A phenylalanine stands among methionines and leucines in the N-terminal helix of the target, an anti-sigma factor antagonist from Oceanidesulfovibrio. Such greasy side chains generally prefer a nonpolar partner to water. Every structure and binding effect here is a computed estimate, presumably reasonable but never measured.

The target sequence is: MSMEDIEMAFLDKLLGKKQDTVSPQSSSGVQQTTSGASAVSSDASSEGASAYTLRAKRGQDGQVLLLVVAGRLDALSSPAFETECARYLAPGVQYCIMECQGLTYLSSAGLRSLMTLSMRLRSMNAALVFSGLNENVRGIFHSAGLLKMFPVYVSVEKAVRSIRKG

The starting design, a 77-residue helical minibinder, is: SPKEEADKYLLMLAKFANGKMSFEELKKIVEEAPATEIALWRFMQAYKLIENEEDKEWYRKAMEKLLKEWEEKLAKQ

Computed backbone of the complex, before any changes:
């Protein structure tokens, strides 16, 4: 299987882990969660010349959007990152998880782009949370006061569990 | 610990991205790694930095094995 197929299978498993339905009706019969975002994710992340990559996946119920960023967010790359993130902000999203384990560099311009994303999500009555901040990026969040403003999780699994317990 | 694991793989990714780690060193790390969510995330990001096509092929097969092992661990929980 291709590396893209491996990544999509991994993301599907992470976002689809919650399966609580035990009634006579089918376990997913009334939920019309589409996986269309996964196809768009693959297209968006295949451009190897950019300083960053971005992949997106929506959960089964469409309420959770996972954005996976890797590489560098600096003054040169941040405008494209903002535009690409905006493509995935569709009606019905209530939570966006920004997975940052692959983020190797974050400038003040990159930080402003994350704040812009947060403001757009808030205008849609959605919340932005983060997972996988490395020590350097976490320090930048701390210095900017963002650790007090946003939920931060060690992993996507913990973020998903916290979102779904409510 | 999950934090120690995450920090270790982040350092690995940074070194590989900056040319301070060979593919043979990356290969050894991947071969010894547990099948965890954190490892799979980091290793998928490192794949995009691999330039040699033969190395990419080996790496993809290693990732497929890790994914299967991780899925099996989840099914047993």

Each step edits the parent, the best binder so far. Initially this is the starting design, which has no reliably modelled position on the target.

Step 1 combines Leu10Tyr and Leu13Glu in helix 1, Gln45Phe in helix 3 and Trp70Asp in helix 4, and predicted binding is reduced. Two hydrophobic side chains become acidic, which may be costly, but neither version docks convincingly enough to tell.

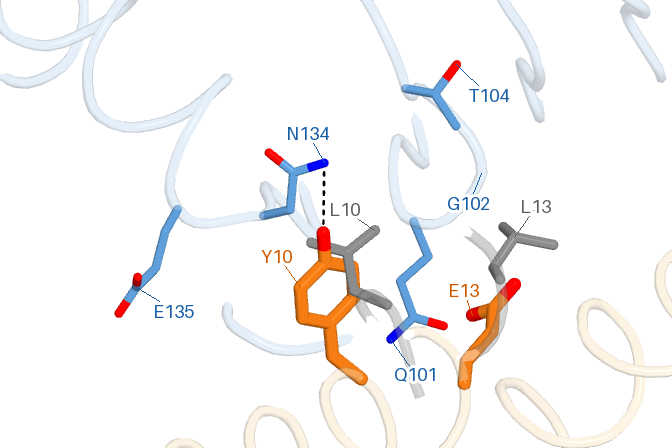
Leu10Tyr and Leu13Glu appear with target Gln101, Asn134 and Glu135, with old side chains gray, new ones orange and target residues blue. The close-ups each come from a single predicted structure, whose polar contacts are dashed; the text counts only contacts that most of the models share.

Step 2, with Leu13Met, Glu37Leu, Arg42Lys and Met63Arg, is predicted to diminish binding. The edits span the same three helices and keep a positive charge at position 42. The placement remains too uncertain to single out a cause.

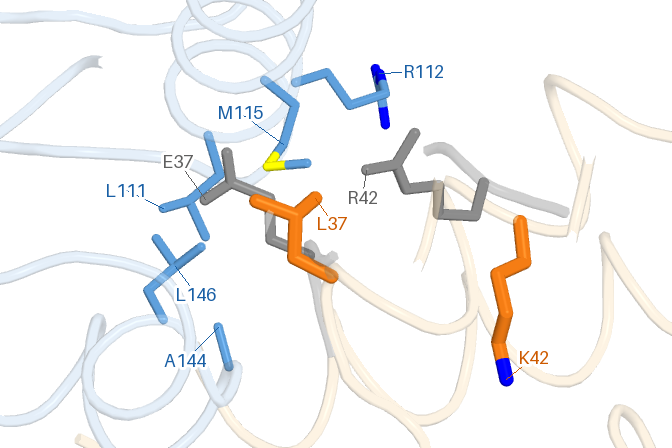
Glu37Leu and Arg42Lys are shown with target Leu111, Arg112 and Met115, the old binder overlaid on the new pose.

In step 3, Lys3Ala leaves predicted binding essentially unchanged. Removing a charge near the start of helix 1 does not settle the binder onto a site.

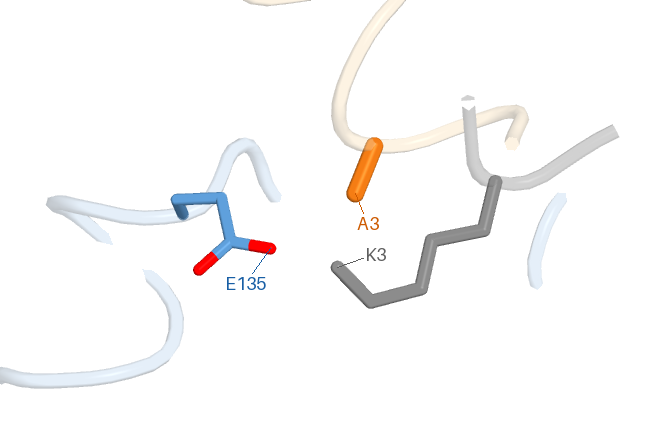
Lys3Ala is shown with target Glu135.

Step 4 makes Met63Leu, with little effect on predicted binding. One hydrophobic side chain replaces another in helix 4, and the pose stays uncertain.

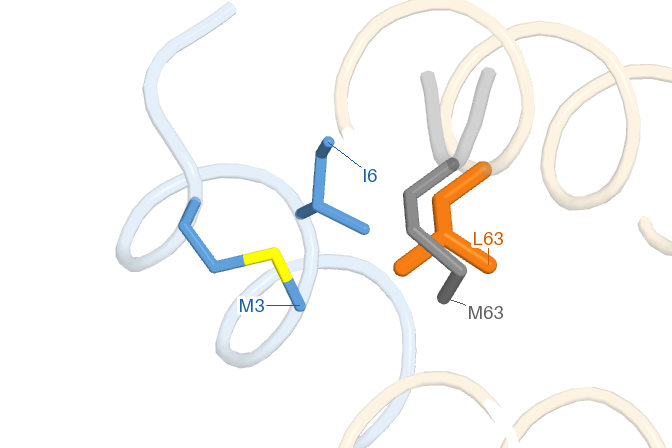
Met63Leu is shown with target Met3 and Ile6.

With Leu10Val in step 5, predicted binding again stays about level. The shorter, branched side chain finds no lasting partner on the target.

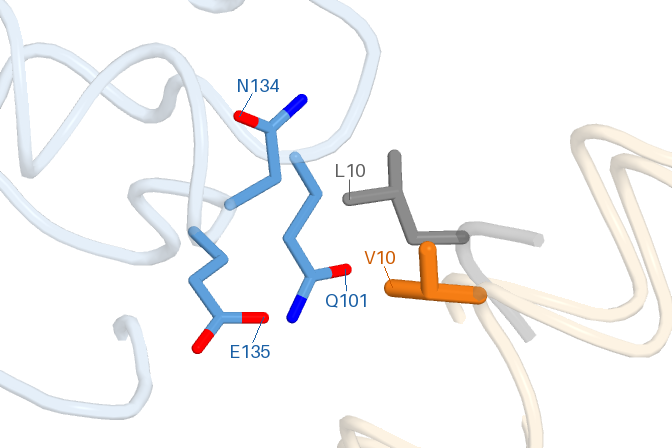
Leu10Val appears with target Gln101, Asn134 and Glu135.

Step 6, Lys48Arg, makes no appreciable difference to predicted binding. This exchange in helix 3 preserves the charge and yields no dependable pose.

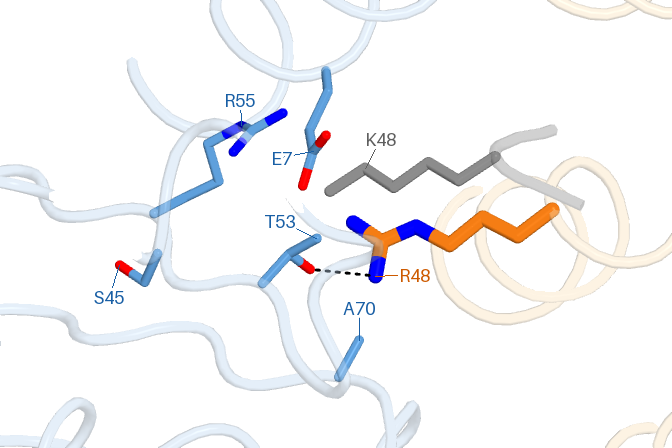
Lys48Arg appears with target Glu7, Thr53 and Arg55.

Step 7 brings together Leu10Phe, Arg42Ala, Met44Lys and Glu64Lys, and predicted binding falls. Trimming position 42 and adding lysines in helices 3 and 4 leaves the docking unresolved, so contacts offer no explanation.

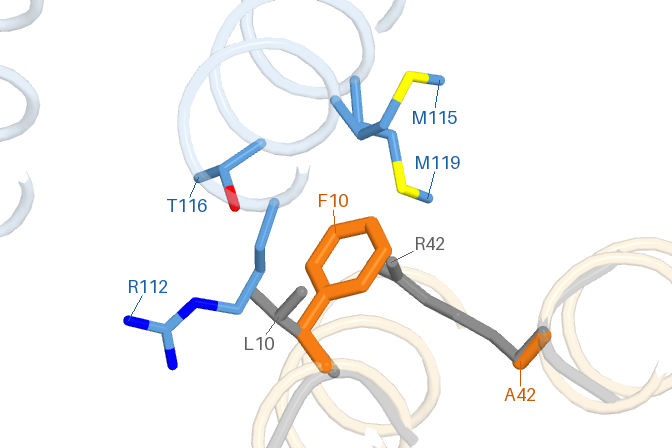
Leu10Phe and Arg42Ala are shown with target Arg112, Met115 and Met119, the old binder overlaid on the new pose.

In step 8, Arg42Glu, Lys48Glu, Arg60Gln and Leu67Ile are predicted to diminish binding. Helices 3 and 4 become more negative, again without a trustworthy pose. The starting design is still the parent.

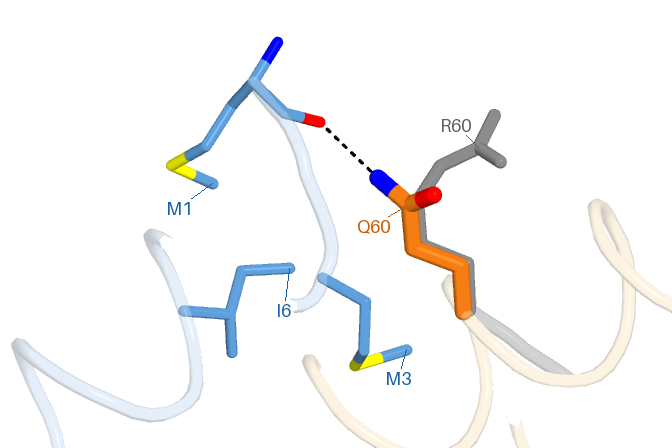
Arg60Gln is shown with target Met1, Met3 and Ile6, the old binder overlaid on the new pose.

Step 9, Arg42Tyr, is predicted to boost binding greatly. The binder now takes a defined position, with Tyr42 resting against target Met115. An aromatic face suits methionine's flexible, sulfur-containing side chain, and losing the arginine may also relieve repulsion from nearby target Arg112. Lysine, alanine and glutamate brought no such gain, which points to the ring, although each came with other edits. This variant becomes the parent.

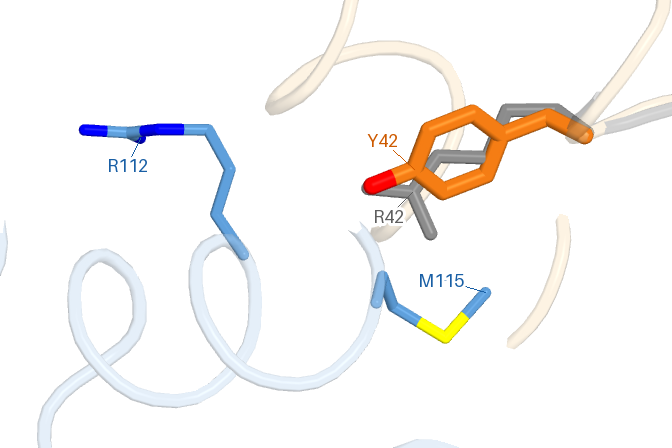
Arg42Tyr is shown with target Arg112 and Met115, the old binder overlaid on the new pose.

Step 10 introduces Ala6Phe, Asn18Lys, Glu71Ile and Leu74Glu, and predicted binding is sharply reduced. Ala6 fits against target Arg112, which the bulky phenylalanine only grazes. Lys18 loses the asparagine's hydrogen bond to the backbone of target Ser143, and Ile71 gives up the contact with target Lys13. Glu74 replaces packing on target Lys17 with a salt bridge, but this apparently cannot offset the losses, which include binder Ala17's backbone hydrogen bond to target Lys148.

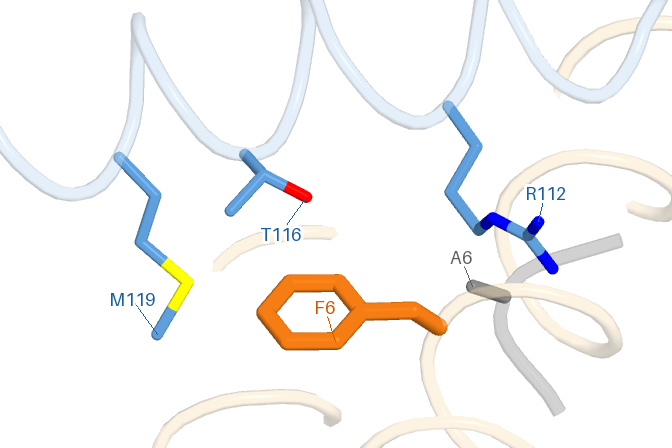
Ala6Phe appears with target Arg112, Thr116 and Met119.

For Tyr59Leu in step 11, predicted binding is reduced. Neither side chain at this helix 4 position holds a steady contact with the target. Binder Glu64 and Leu67 even gain contacts with target Met1, so the interface does not account for the decline.

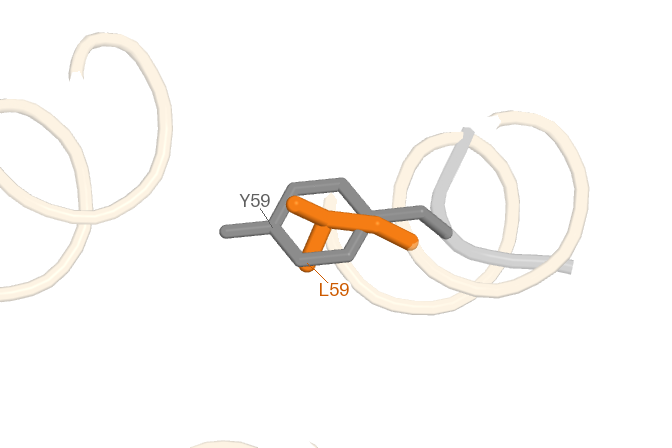
Tyr59Leu is shown with no target residue close enough to draw.

Step 12, comprising Lys3Arg, Ala14Val, Tyr47Leu and Met63Val, is predicted to diminish binding severely. The first three positions keep their respective target partners, Arg112, Ala144 and Met3. Val63, however, scarcely reaches target Met3 and Ile6, which the longer methionine covers. Binder Ala17 also loses its hydrogen bond to target Lys148, while binder Glu51 gains a salt bridge there. Looser packing is a plausible cause, though no edit is isolated.

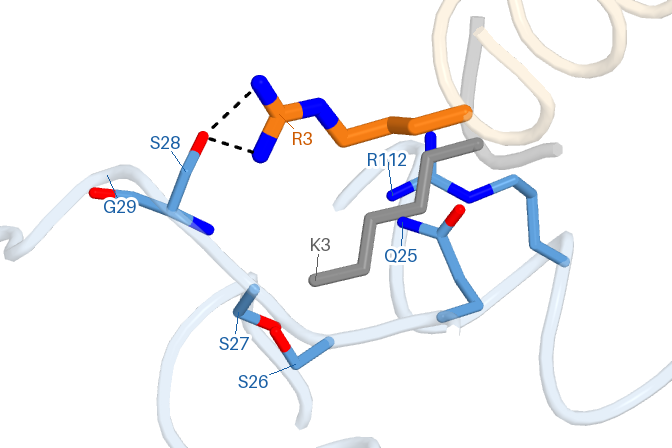
Lys3Arg appears with target Arg112 and the stretch from Gln25 to Gly29.

In step 13, Asn18Leu, Tyr42Val, Gln45Tyr and Arg60Phe bring a steep drop in predicted binding, and the defined pose disappears. Leucine and phenylalanine side chains cannot replace the hydrogen bonds from Asn18 and Arg60 to the target backbone at Ser143 and Met1. Both Tyr42 and Gln45 lie against target Met115 in the parent, so that patch is disturbed too.

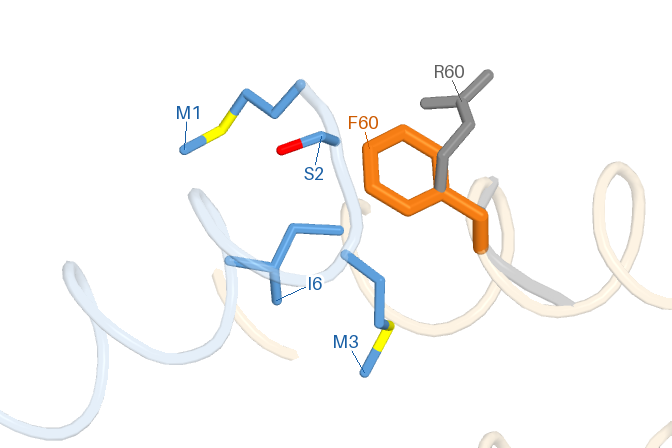
Arg60Phe is shown with target Met1, Ser2, Met3 and Ile6, the variant overlaid on the parent's pose.

Step 14 is Thr36Ser, and predicted binding is greatly reduced. Neither residue in this loop before helix 3 engages the target steadily. Elsewhere, binder Trp41 leaves target Ser118 and binder Leu74 leaves target Lys17, while binder Glu64 gains contacts. The missing methyl group may alter how helix 3 sits, but the contacts do not explain so large an effect.

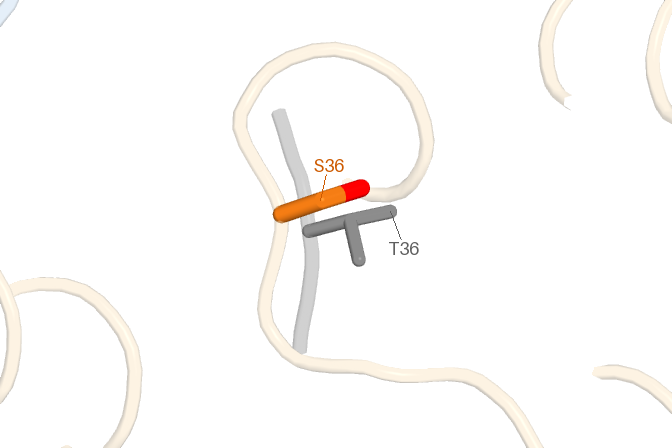
Thr36Ser is shown with no target residue within drawing range.

Step 15 combines Lys3Ala, Lys15Leu, Tyr59Leu and Met63Leu, and predicted binding is improved. Ala3 only brushes target Arg112, where the lysine had placed one positive charge against another. Leu63 keeps hold of target Met3 but lets go of Ile6, and positions 15 and 59 remain without steady target contacts. Binder Glu64 gains a hydrogen bond to the backbone of target Met1, and binder Leu74 reaches target Lys13.

Relief of charge repulsion may help, but no edit can claim the credit. Tyr59Leu alone was unfavorable, and Lys3Ala and Met63Leu were neutral in the starting design, so context seems to matter. All four edits pass into the new parent.

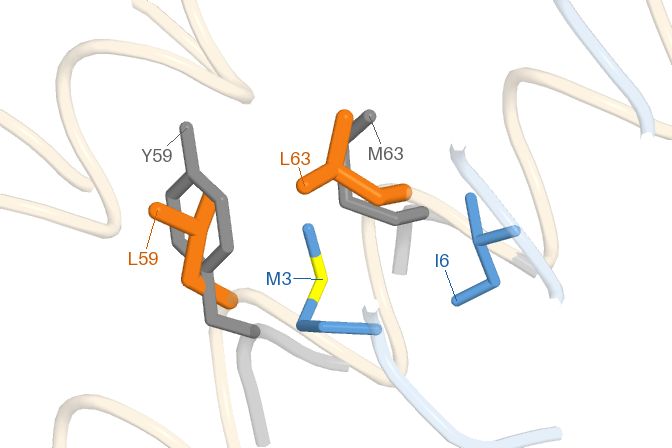
Met63Leu and Tyr59Leu appear with target Met3 and Ile6.

In step 16, Trp41Gln is predicted to diminish binding drastically. The tryptophan in helix 3 spans target Phe10, Ser118, Met119 and Arg122 and hydrogen bonds to the backbone of Met115. Glutamine still touches Met119 and bonds to target Thr116 and the Arg112 backbone, but these polar links seem a poor substitute for a broad ring. Binder Asp7 also loses its salt bridge to target Arg112, and binder Lys48 comes close to the like-charged target Arg122.

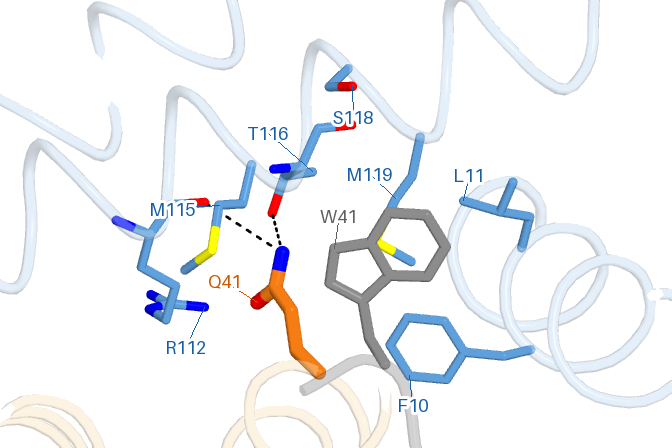
Trp41Gln is shown with target Phe10, Arg112, Met115, Thr116, Ser118 and Met119.

Step 17 makes Ala3Leu, Met44Tyr, Tyr47Leu and Trp70Tyr, and predicted binding falls heavily, with no reliable pose remaining. In the parent, Met44 nestles among target Met3, Ile6, Glu7 and Phe10, Tyr47 rests on Met3, and Trp70 covers Phe10, Lys13 and Leu14. A rigid ring at 44 and smaller side chains at 47 and 70 may together spoil the fit to this helix.

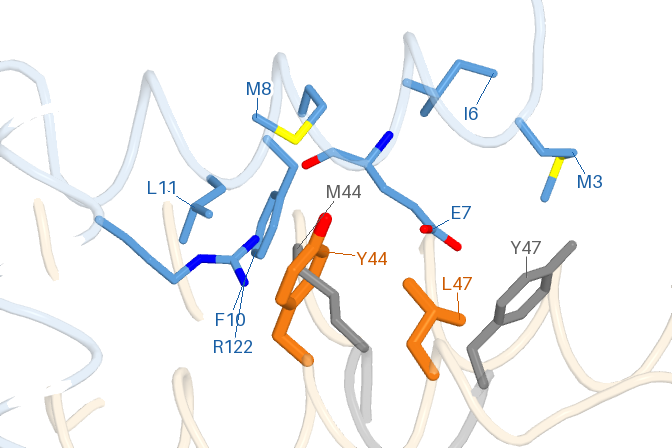
Met44Tyr and Tyr47Leu appear with target Met3, Ile6, Glu7 and Phe10.

With Leu10Arg, Trp41Phe, Leu63Thr and Glu71Gln in step 18, predicted binding is much reduced, and the binder shifts. Arg10 abandons the leucine's contacts with target Leu111 and Arg112 for the Met149 backbone and Pro151. Phe41 still meets target Phe10 and nearby methionines but lacks the indole's hydrogen bond donor. Thr63 stays on target Met3, whereas Gln71 slips from target Lys13 toward Ala9. Binder Asp7's salt bridge breaks again, perhaps because the new arginine disfavors a position beside target Arg112.

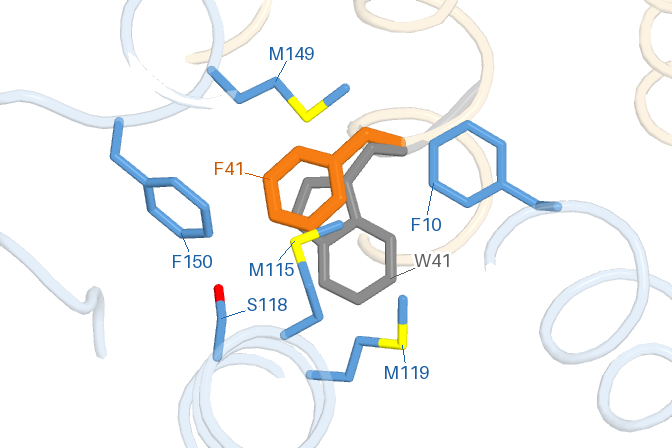
Trp41Phe is shown with target Phe10, Met115, Met119, Met149 and Phe150, the old binder overlaid on the new pose.

The best design overall comes from step 15 and carries Lys3Ala, Lys15Leu, Arg42Tyr, Tyr59Leu and Met63Leu. Its interface is confidently modelled, and its predicted binding far exceeds that of the start.

Its sequence is: SPAEEADKYLLMLALFANGKMSFEELKKIVEEAPATEIALWYFMQAYKLIENEEDKEWLRKALEKLLKEWEEKLAKQ

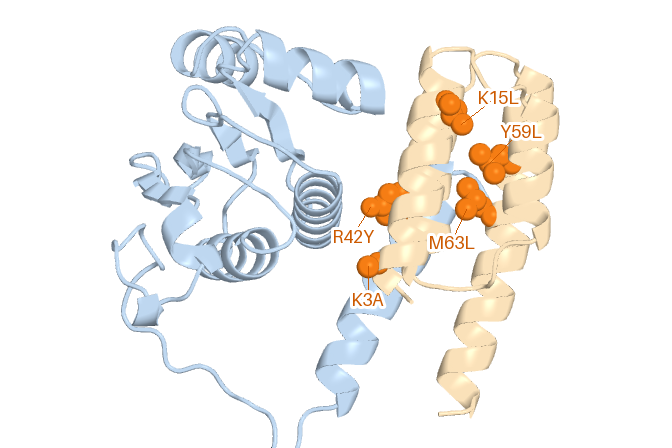
The final complex shows the target in pale blue and the binder in pale orange, with side chains changed from the start as orange spheres.

For this target, the predictions favor a broad hydrophobic surface with polar anchors around it. Single edits give the clearest support to tyrosine at binder position 42, against target Met115, and tryptophan at 41, bridging target Phe10 and Met119. The modelled interface also suggests keeping binder Leu40, Met44, Leu67 and Trp70 around target Phe10, with Tyr47 and leucine or methionine at 63 against target Met3.

Near target Arg112, the favored binder has small residues at 3 and 6, aspartate at 7 and leucine at 10. Binder Asn18 and Arg60 supply hydrogen bonds to the target backbone, and Glu37 pairs with target Lys17. The predictions argue against shrinking the aromatics at 41 and 42 or replacing Thr36 with serine. More tentatively, since the evidence comes from combined edits, they discourage swapping out the polar anchors or crowding target Arg112 with bulk or positive charge.